A glycine in a helix, with no side chain to cover its backbone, lies among the hydrophobic residues of this site on a gammaproteobacterial enzyme related to 3-hydroxymyristoyl/3-hydroxydecanoyl-(acyl carrier protein) dehydratase. The binder is a 123-residue nanobody. All structures and binding effects described here are computed, not measured.

Target sequence: MQTQLPDFISFSEGLSDKEKPLLCGRFKLAADCIYLQGHFPSTPILPGVAQMDWVIQLAGQHWSTPTSIQRIEVLKFNDMILPGATVDLLIERKRDDCITFKYSDGDKALSSGRLVFN

Starting nanobody: QVQLQESGGGLVQPGGSLRLSCAASGDTGNIFSVGWYRQAPGHQRELVAVKFINLPPYYTESVKGRFTISRDNARKMVYLQMNSLKPEDTAVYYCNAEPLDRVGGGLRPGSYWGQGTQVTVSS

Folding the sequences together gives this model.
């Protein structure tokens, strides 16, 4: 795995309203994030590569999904994820080969997308 | 994989302008983020500007209103227009791109850097 997961304040596995597998995490992005120090220069933003790699890692750990994807659909960046933010991460398994993710800060959407596996 | 090459650095007087260029080659069709970073001697590399797809550019506070990031997908170029340059802008400037890499028949997010171009602002 290329990137170190954040320290989750809380993390649980459950079901969505449509009864699909769901991962729910909450974390605070640290100002001195080890991910940024070890593999990326100091930056006041969470790189897009980290956002997607964390989703791939968590899905793999909980659902044994592949570490590579066929494609990304509906990729959207609504706002930056900055150090000091408290962020909710939702990952839903829509199908055996498809997950969606959403990073948010309360009602504020930060990023979202759909990953399709081979 | 993506390969990046910066150019356009040089020596310029305070108040002057430079335009940095970053040529991208390789598998460039799926780049979702581009950026410029800089590193002065004795300092960590710091963000200058970043452009995610579908977002307005973000700039570090010290360059807002003076610097403009732009991207030309047809020419596979990323630019940084630097106006009203100050001695504190002196640094090596690095281009960054975040693509979806092909790895063993699939895709994975990646991050690539150029070799850097020196900008010196001095009287």
């Amino acid at each position: 795995m290329q990137t170190q997961l954040p320290d989750f304040i809380s993390f649980s596995e459950g079901l969505s309203d449509k009864e699909k597998p769901l991962l729910c995490g909450r974390f605070k992005l640290a100002a001195d994030c080890i991910y940024l120090q070890g593999h990326f220069p100091s930056t006041p933003i969470l790189p897009g590569v980290a956002q997607m790699d964390w989703v791939i890692q968590l899905a793999g750990q909980h659902w044994s999904t592949p570490t590579s994807i066929q494609r990304i659909e509906v990729l959207k960046f609504n706002d930056m994820i900055l150090p000091g933010a408290t962020v909710d991460l939702l990952i839903e398994r829509k199908r055996d080969d498809c997950i969606t993710f959403k990073y948010s800060d309360g009602d504020k959407a930060l990023s979202s997308g759909r990953l399709v596996f081979n | 994989q993506v390969q990046l090459q910066e150019s356009g650095g040089g020596l310029v007087q305070p108040g002057g302008s430079l335009r940095l260029s970053c040529a991208a080659s390789g598998d460039t069709g799926n780049i979702f983020s581009v950026g410029w970073y800089r590193q002065a001697p004795g300092h960590q590399r710091e963000l200058v500007a970043v452009k995610f797809i579908n977002l307005p550019p973000y700039y570090t506070e010290s360059v807002k209103g003076r610097f403009t990031i732009s991207r030309d997908n047809a020419r596979k170029m990323v630019y940084l227009q630097m106006n009203s340059l100050k001695p504190e802008d002196t640094a090596v400037y690095y281009c960054n791109a975040e693509p979806l890499d092909r790895v063993g028949g699939g895709l994975r997010p990646g991050s690539y850097w150029g070799q850097g171009t020196q900008v010196t602002v001095s009287s």

Numbering is sequential along each chain rather than by an antibody scheme, and the glycine is target G48. In the starting complex, binder F32 rests against it and binder E98 hydrogen-bonds to its backbone, while CDR2 covers target F77 and M80. Each trial makes substitutions in the template, the best nanobody so far.

## Trial 1: I53L

Our model estimates that I53L in CDR2 diminishes binding. The isoleucine rests on target L75 and F77, whereas leucine finds no steady partner, and neighbouring binder F52 loses target I45. The two side chains are isomers, so shape probably explains the difference. The template is unchanged.

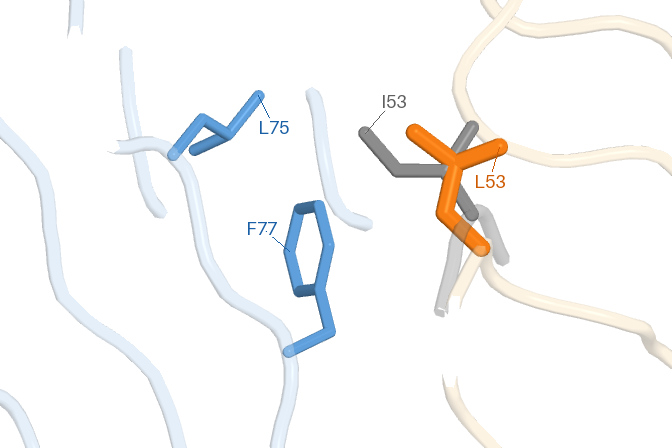
I53L beside target L75 and F77, with the old side chain gray, the new one orange and target residues blue. Dashes in these pictures mark polar contacts in a single prediction; a bond that most other predictions lack is treated as absent in the text.

## Trial 2: P99G

When P99G is introduced into CDR3, predicted binding improves. Proline has no stable target contact and glycine only grazes target V49, while binder E98 loses its hydrogen bond to V49 and binder S111 leaves target F40. These contacts do not explain the gain, although removing the proline ring may let the loop relax. G99 enters the template.

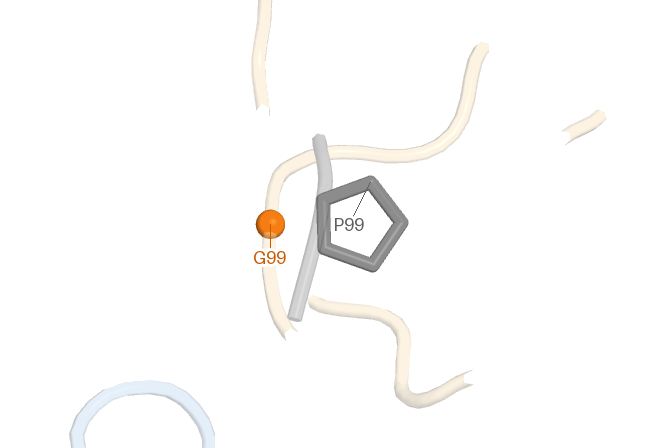
P99G, with no target residue close enough to be drawn.

## Trial 3: Y58N, G106E and L107Q

Compared with the template, Y58N in CDR2 with G106E and L107Q in CDR3 produces roughly equivalent predicted binding. Binder Q107 keeps the main-chain bond to target I69 and adds hydrogen bonds along target S68 to Q70, and binder E106 leans on S68. Binder N58 retains target M80 but gives up the tyrosine's contacts with P44 and I45. Gains and losses may cancel, and none of the substitutions is kept.

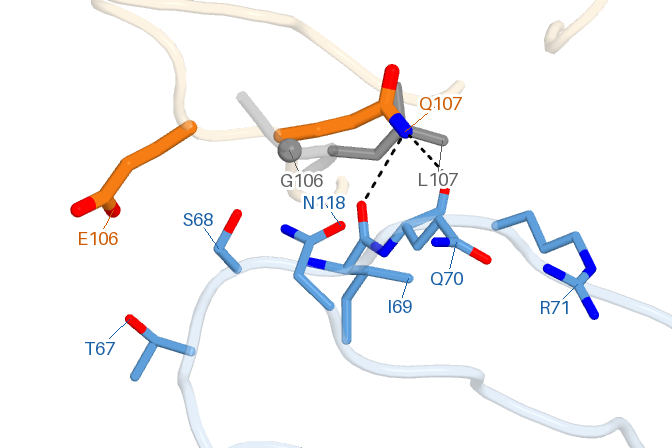
L107Q and G106E beside target S68, I69 and Q70.

## Trial 4: L100I

In terms of computed binding, L100I in CDR3 is a step backward. Both side chains touch target M52 and I72. Small shifts elsewhere run both ways, with binder E98 regaining its bond to target V49 and binder I53 losing target F77, so the contacts offer no clear cause. Branching close to the backbone may suit this position poorly, and the template keeps leucine.

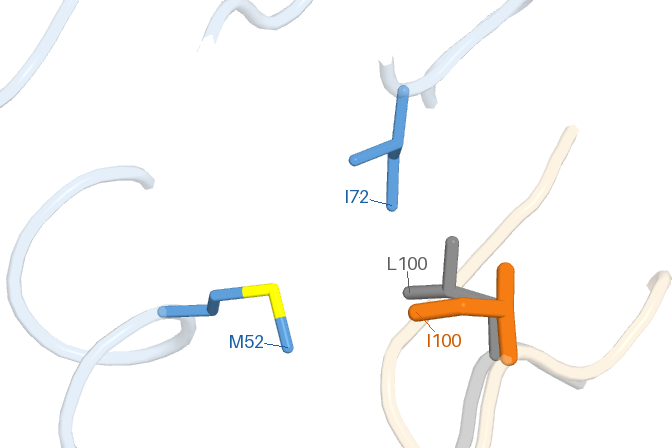
L100I against target M52 and I72.

## Trial 5: F32L, E98Q and L107I

Together, F32L, E98Q and L107I appear to impair modelled binding severely. In CDR1, leucine keeps target M52 and L75 but no longer reaches G48, V49 or F77. In CDR3, Q98 lacks the glutamate's hydrogen bond to target G48, while I107 adds packing on target I69 and Q70. Either loss could be responsible, and the set is discarded.

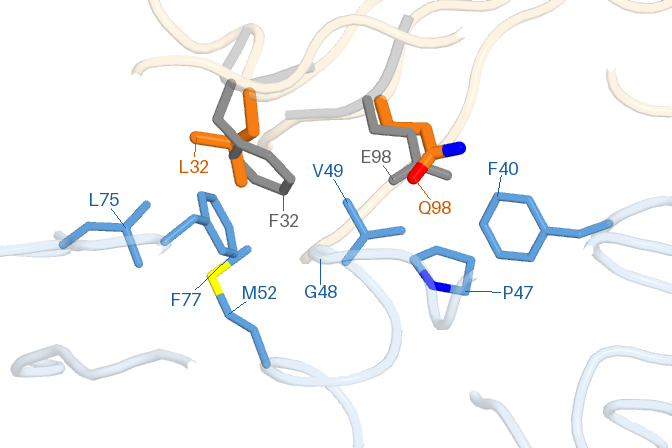
F32L and E98Q around target G48, V49, M52 and F77.

## Trial 6: F32A

Our model estimates that F32A alone weakens binding. The phenylalanine bridges the target's helix (G48, V49 and M52) and loop residues L75 and F77, but alanine touches only F77. Binder E98 also loses its bond to target G48, suggesting that the ring both fills a hydrophobic hollow and supports the adjacent polar contact. F32 stays.

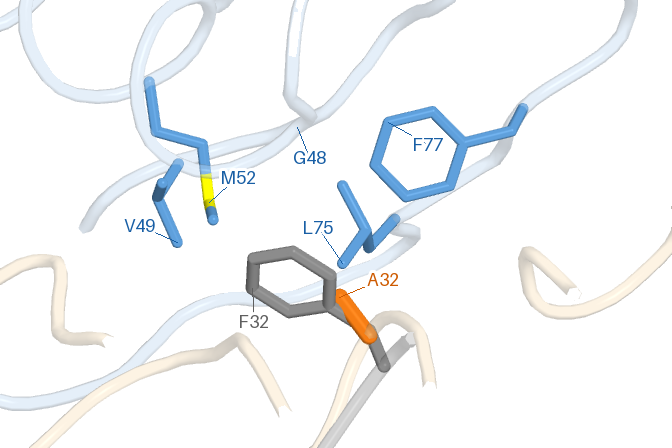
F32A among target G48, V49, M52, L75 and F77.

## Trial 7: F52M, I53G and L100F

When F52M, I53G and L100F are introduced together, predicted binding improves. CDR2 sheds contacts: binder M52 keeps target F77 but not I45 or M80, and binder G53 merely brushes F77. In CDR3, F100 retains target M52 and I72 and extends to I69. The larger ring is a plausible source of the gain, but its effect is not isolated. All three substitutions join the template.

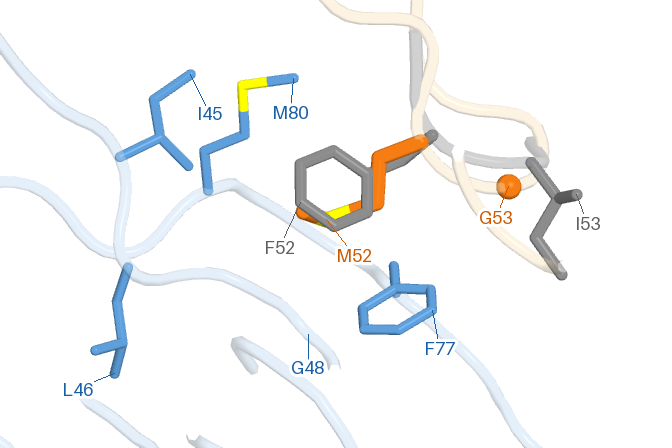
F52M and I53G near target I45, F77 and M80.

## Trial 8: M52V, E98Y and P109W

In terms of predicted binding, M52V with E98Y and P109W is a large step backward. The complex cannot be placed reliably, so no new contacts can be read. In the template, binder E98 bonds to target G48 and binder P109 nestles against target V49, M52, D53 and I56. Bulky aromatics may not fit so near that helix. The template stands.

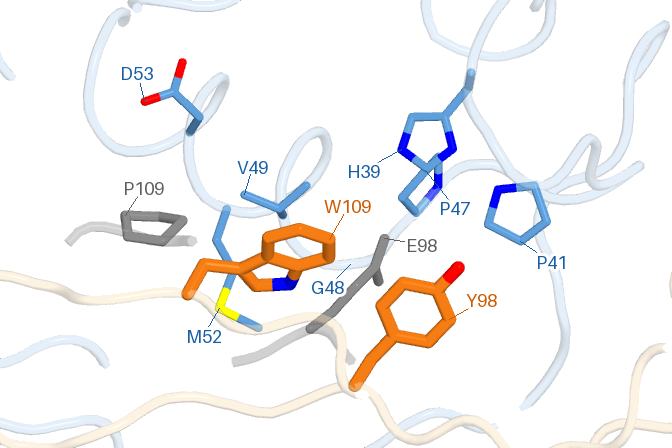
P109W and E98Y with target G48, V49, M52 and D53.

## Trial 9: S111V

Compared with the template, S111V in CDR3 produces tighter predicted binding. Serine only skims target M1, whereas valine settles against M1, F40 and V49. Binder Y37 and E98 also gain contact with target F40, and E98 recovers its bond to the backbone of target V49. A compact nonpolar side chain seems to complete this hydrophobic cluster, and V111 is carried forward.

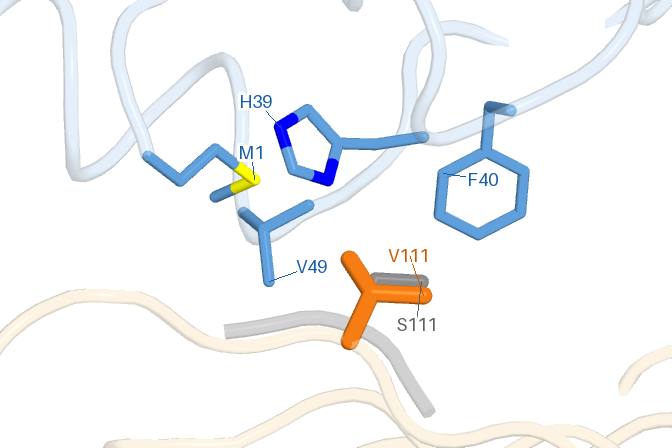
S111V beside target M1, F40 and V49.

## Trial 10: M52A

The binder substitution M52A appears to impair modelled binding. Methionine spans target F77 and M80, while alanine reaches only F77. Binder L47 and V50 pick up target I45, but this apparently does not repay the loss of a long hydrophobic side chain. The methionine remains.

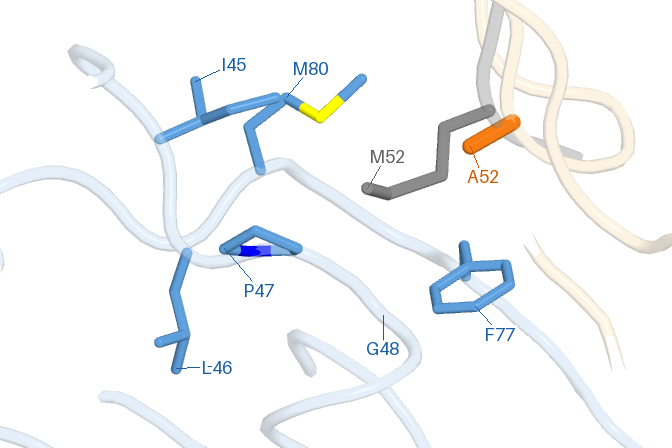
Binder M52A near target I45, F77 and M80.

## Trial 11: F32K

Our model estimates that F32K greatly diminishes binding. Of the ring's partners, lysine keeps only target L75, and binder P109 loses target M52. The penalty exceeds that seen for alanine on an earlier template, probably because lysine both forfeits the packing and brings a charge to a nonpolar surface. F32 is retained.

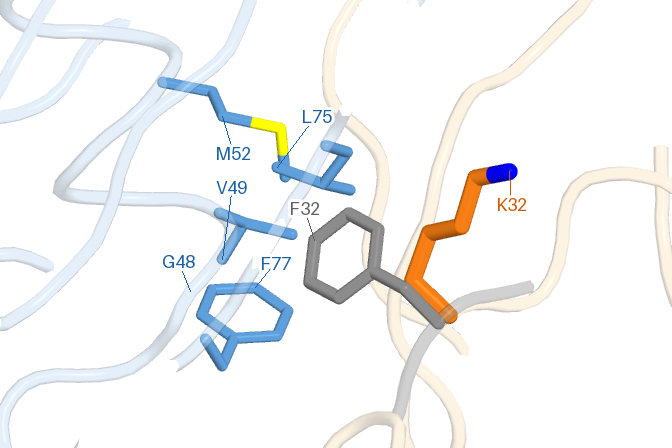
F32K among target G48, V49, M52, L75 and F77.

## Trial 12: M52V, E98M and V111Y

When M52V, E98M and V111Y are introduced, predicted binding is sharply weakened. Binder M98 still touches target P47 and V49 but makes neither of the glutamate's hydrogen bonds, and binder V52 loses target M80. Binder Y111 keeps the valine's partners, yet binder Y37, F100 and P109 lose target F40, I69 and M52, respectively. Missing hydrogen bonds and crowding may both contribute, and nothing is adopted.

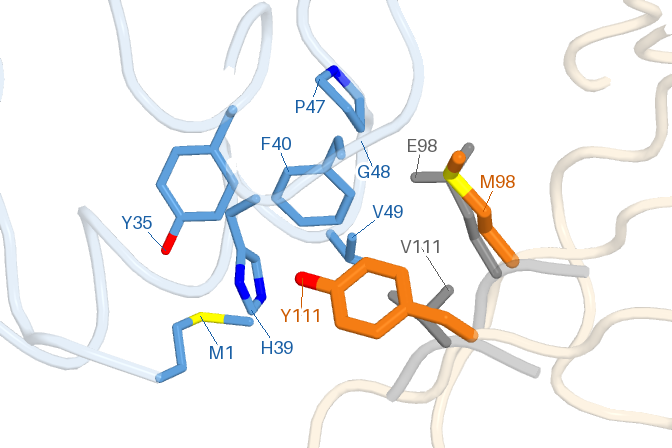
V111Y and E98M near target M1, F40, G48 and V49.

## Trial 13: F32L, E98F and F100T

Relative to the template, F32L, E98F and F100T produce far looser predicted binding. No dependable arrangement of the complex emerges, so any explanation rests on what is removed: the rings that meet target M52 and the carboxylate that engages target G48 and V49. Their separate costs cannot be read here, and the template is unchanged.

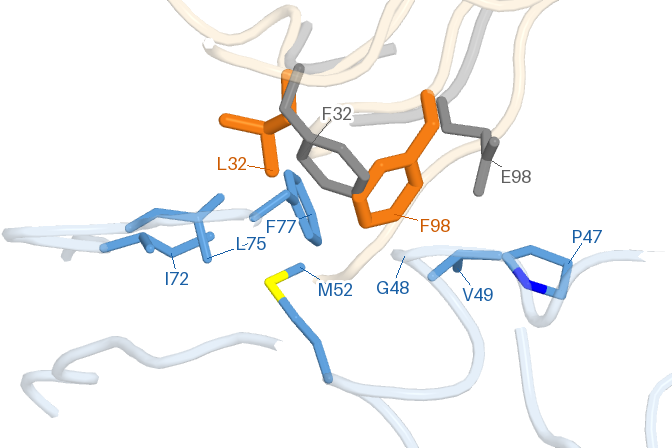
E98F and F32L with target G48, V49, M52 and L75.

## Trial 14: M52F, F100L and V111Q

In terms of computed binding, M52F, F100L and V111Q together fall far behind the template. Binder F52 adds target I45, P47 and G48, and binder L100 touches the same residues as the ring it replaces, so broader contact is no guarantee of improvement. Binder Q111 loses target M1 and V49, while binder Y37 and E98 part from target F40. The polar glutamine may disrupt that cluster, though the two reversions could share the blame. The set is dropped.

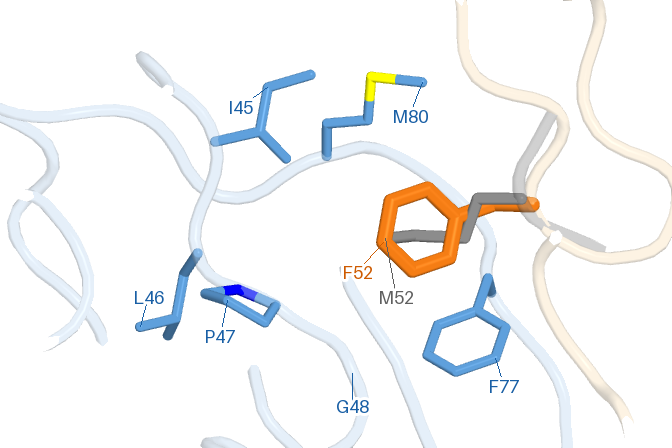
Binder M52F against target I45, P47, G48, F77 and M80.

## Trial 15: E98F

On its own, E98F appears to impair modelled binding severely. Phenylalanine touches target F40, P47 and V49, as glutamate does, but cannot hydrogen-bond to the backbone of target G48 and V49. Amide groups in the first turn of a helix lack partners within it and suit a carboxylate well. Losing that pairing is the likely cause, consistent with the poor showing of the combinations carrying glutamine, tyrosine or methionine here. E98 stays.

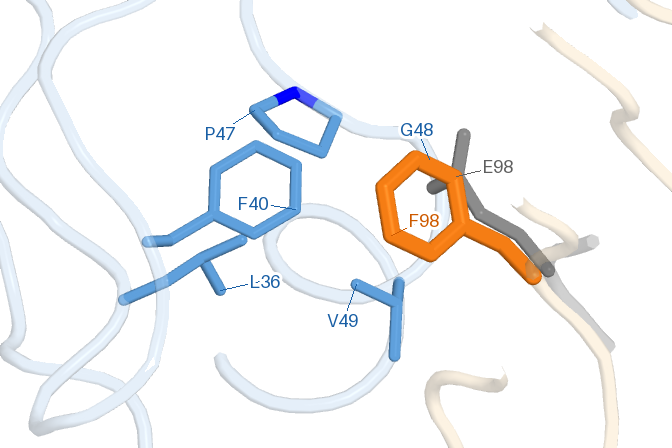
E98F beside target F40, P47, G48 and V49.

## What the predictions favor

The best design is the template from trial 9, carrying F52M, I53G, P99G, L100F and S111V. It is predicted to bind far better than the starting nanobody, and its interface is modelled with confidence.

Final nanobody: QVQLQESGGGLVQPGGSLRLSCAASGDTGNIFSVGWYRQAPGHQRELVAVKMGNLPPYYTESVKGRFTISRDNARKMVYLQMNSLKPEDTAVYYCNAEGFDRVGGGLRPGVYWGQGTQVTVSS

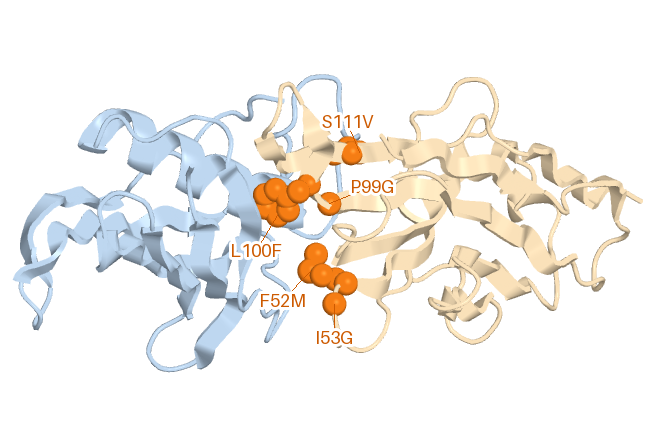
The final complex, with the target pale blue, the binder pale orange and side chains that differ from the start as orange spheres.

The predictions favor a polar anchor surrounded by fitted hydrophobic side chains. Binder position 98 calls for glutamate, bonded to the backbone of target G48 and V49, and position 32 for a phenylalanine spanning that helix and target L75 and F77. Valine suits binder position 111 beside target F40, and methionine serves better than alanine at binder position 52, over target F77 and M80. Glycine is preferred to proline at binder position 99, whereas F100 and G53 are supported only as part of a combination.

The predictions disfavor replacing binder E98, shrinking or charging F32, and cutting position 52 back to alanine. They also warn against assuming that leucine and isoleucine are interchangeable and, less certainly, against bulky or polar side chains at binder positions 109 and 111.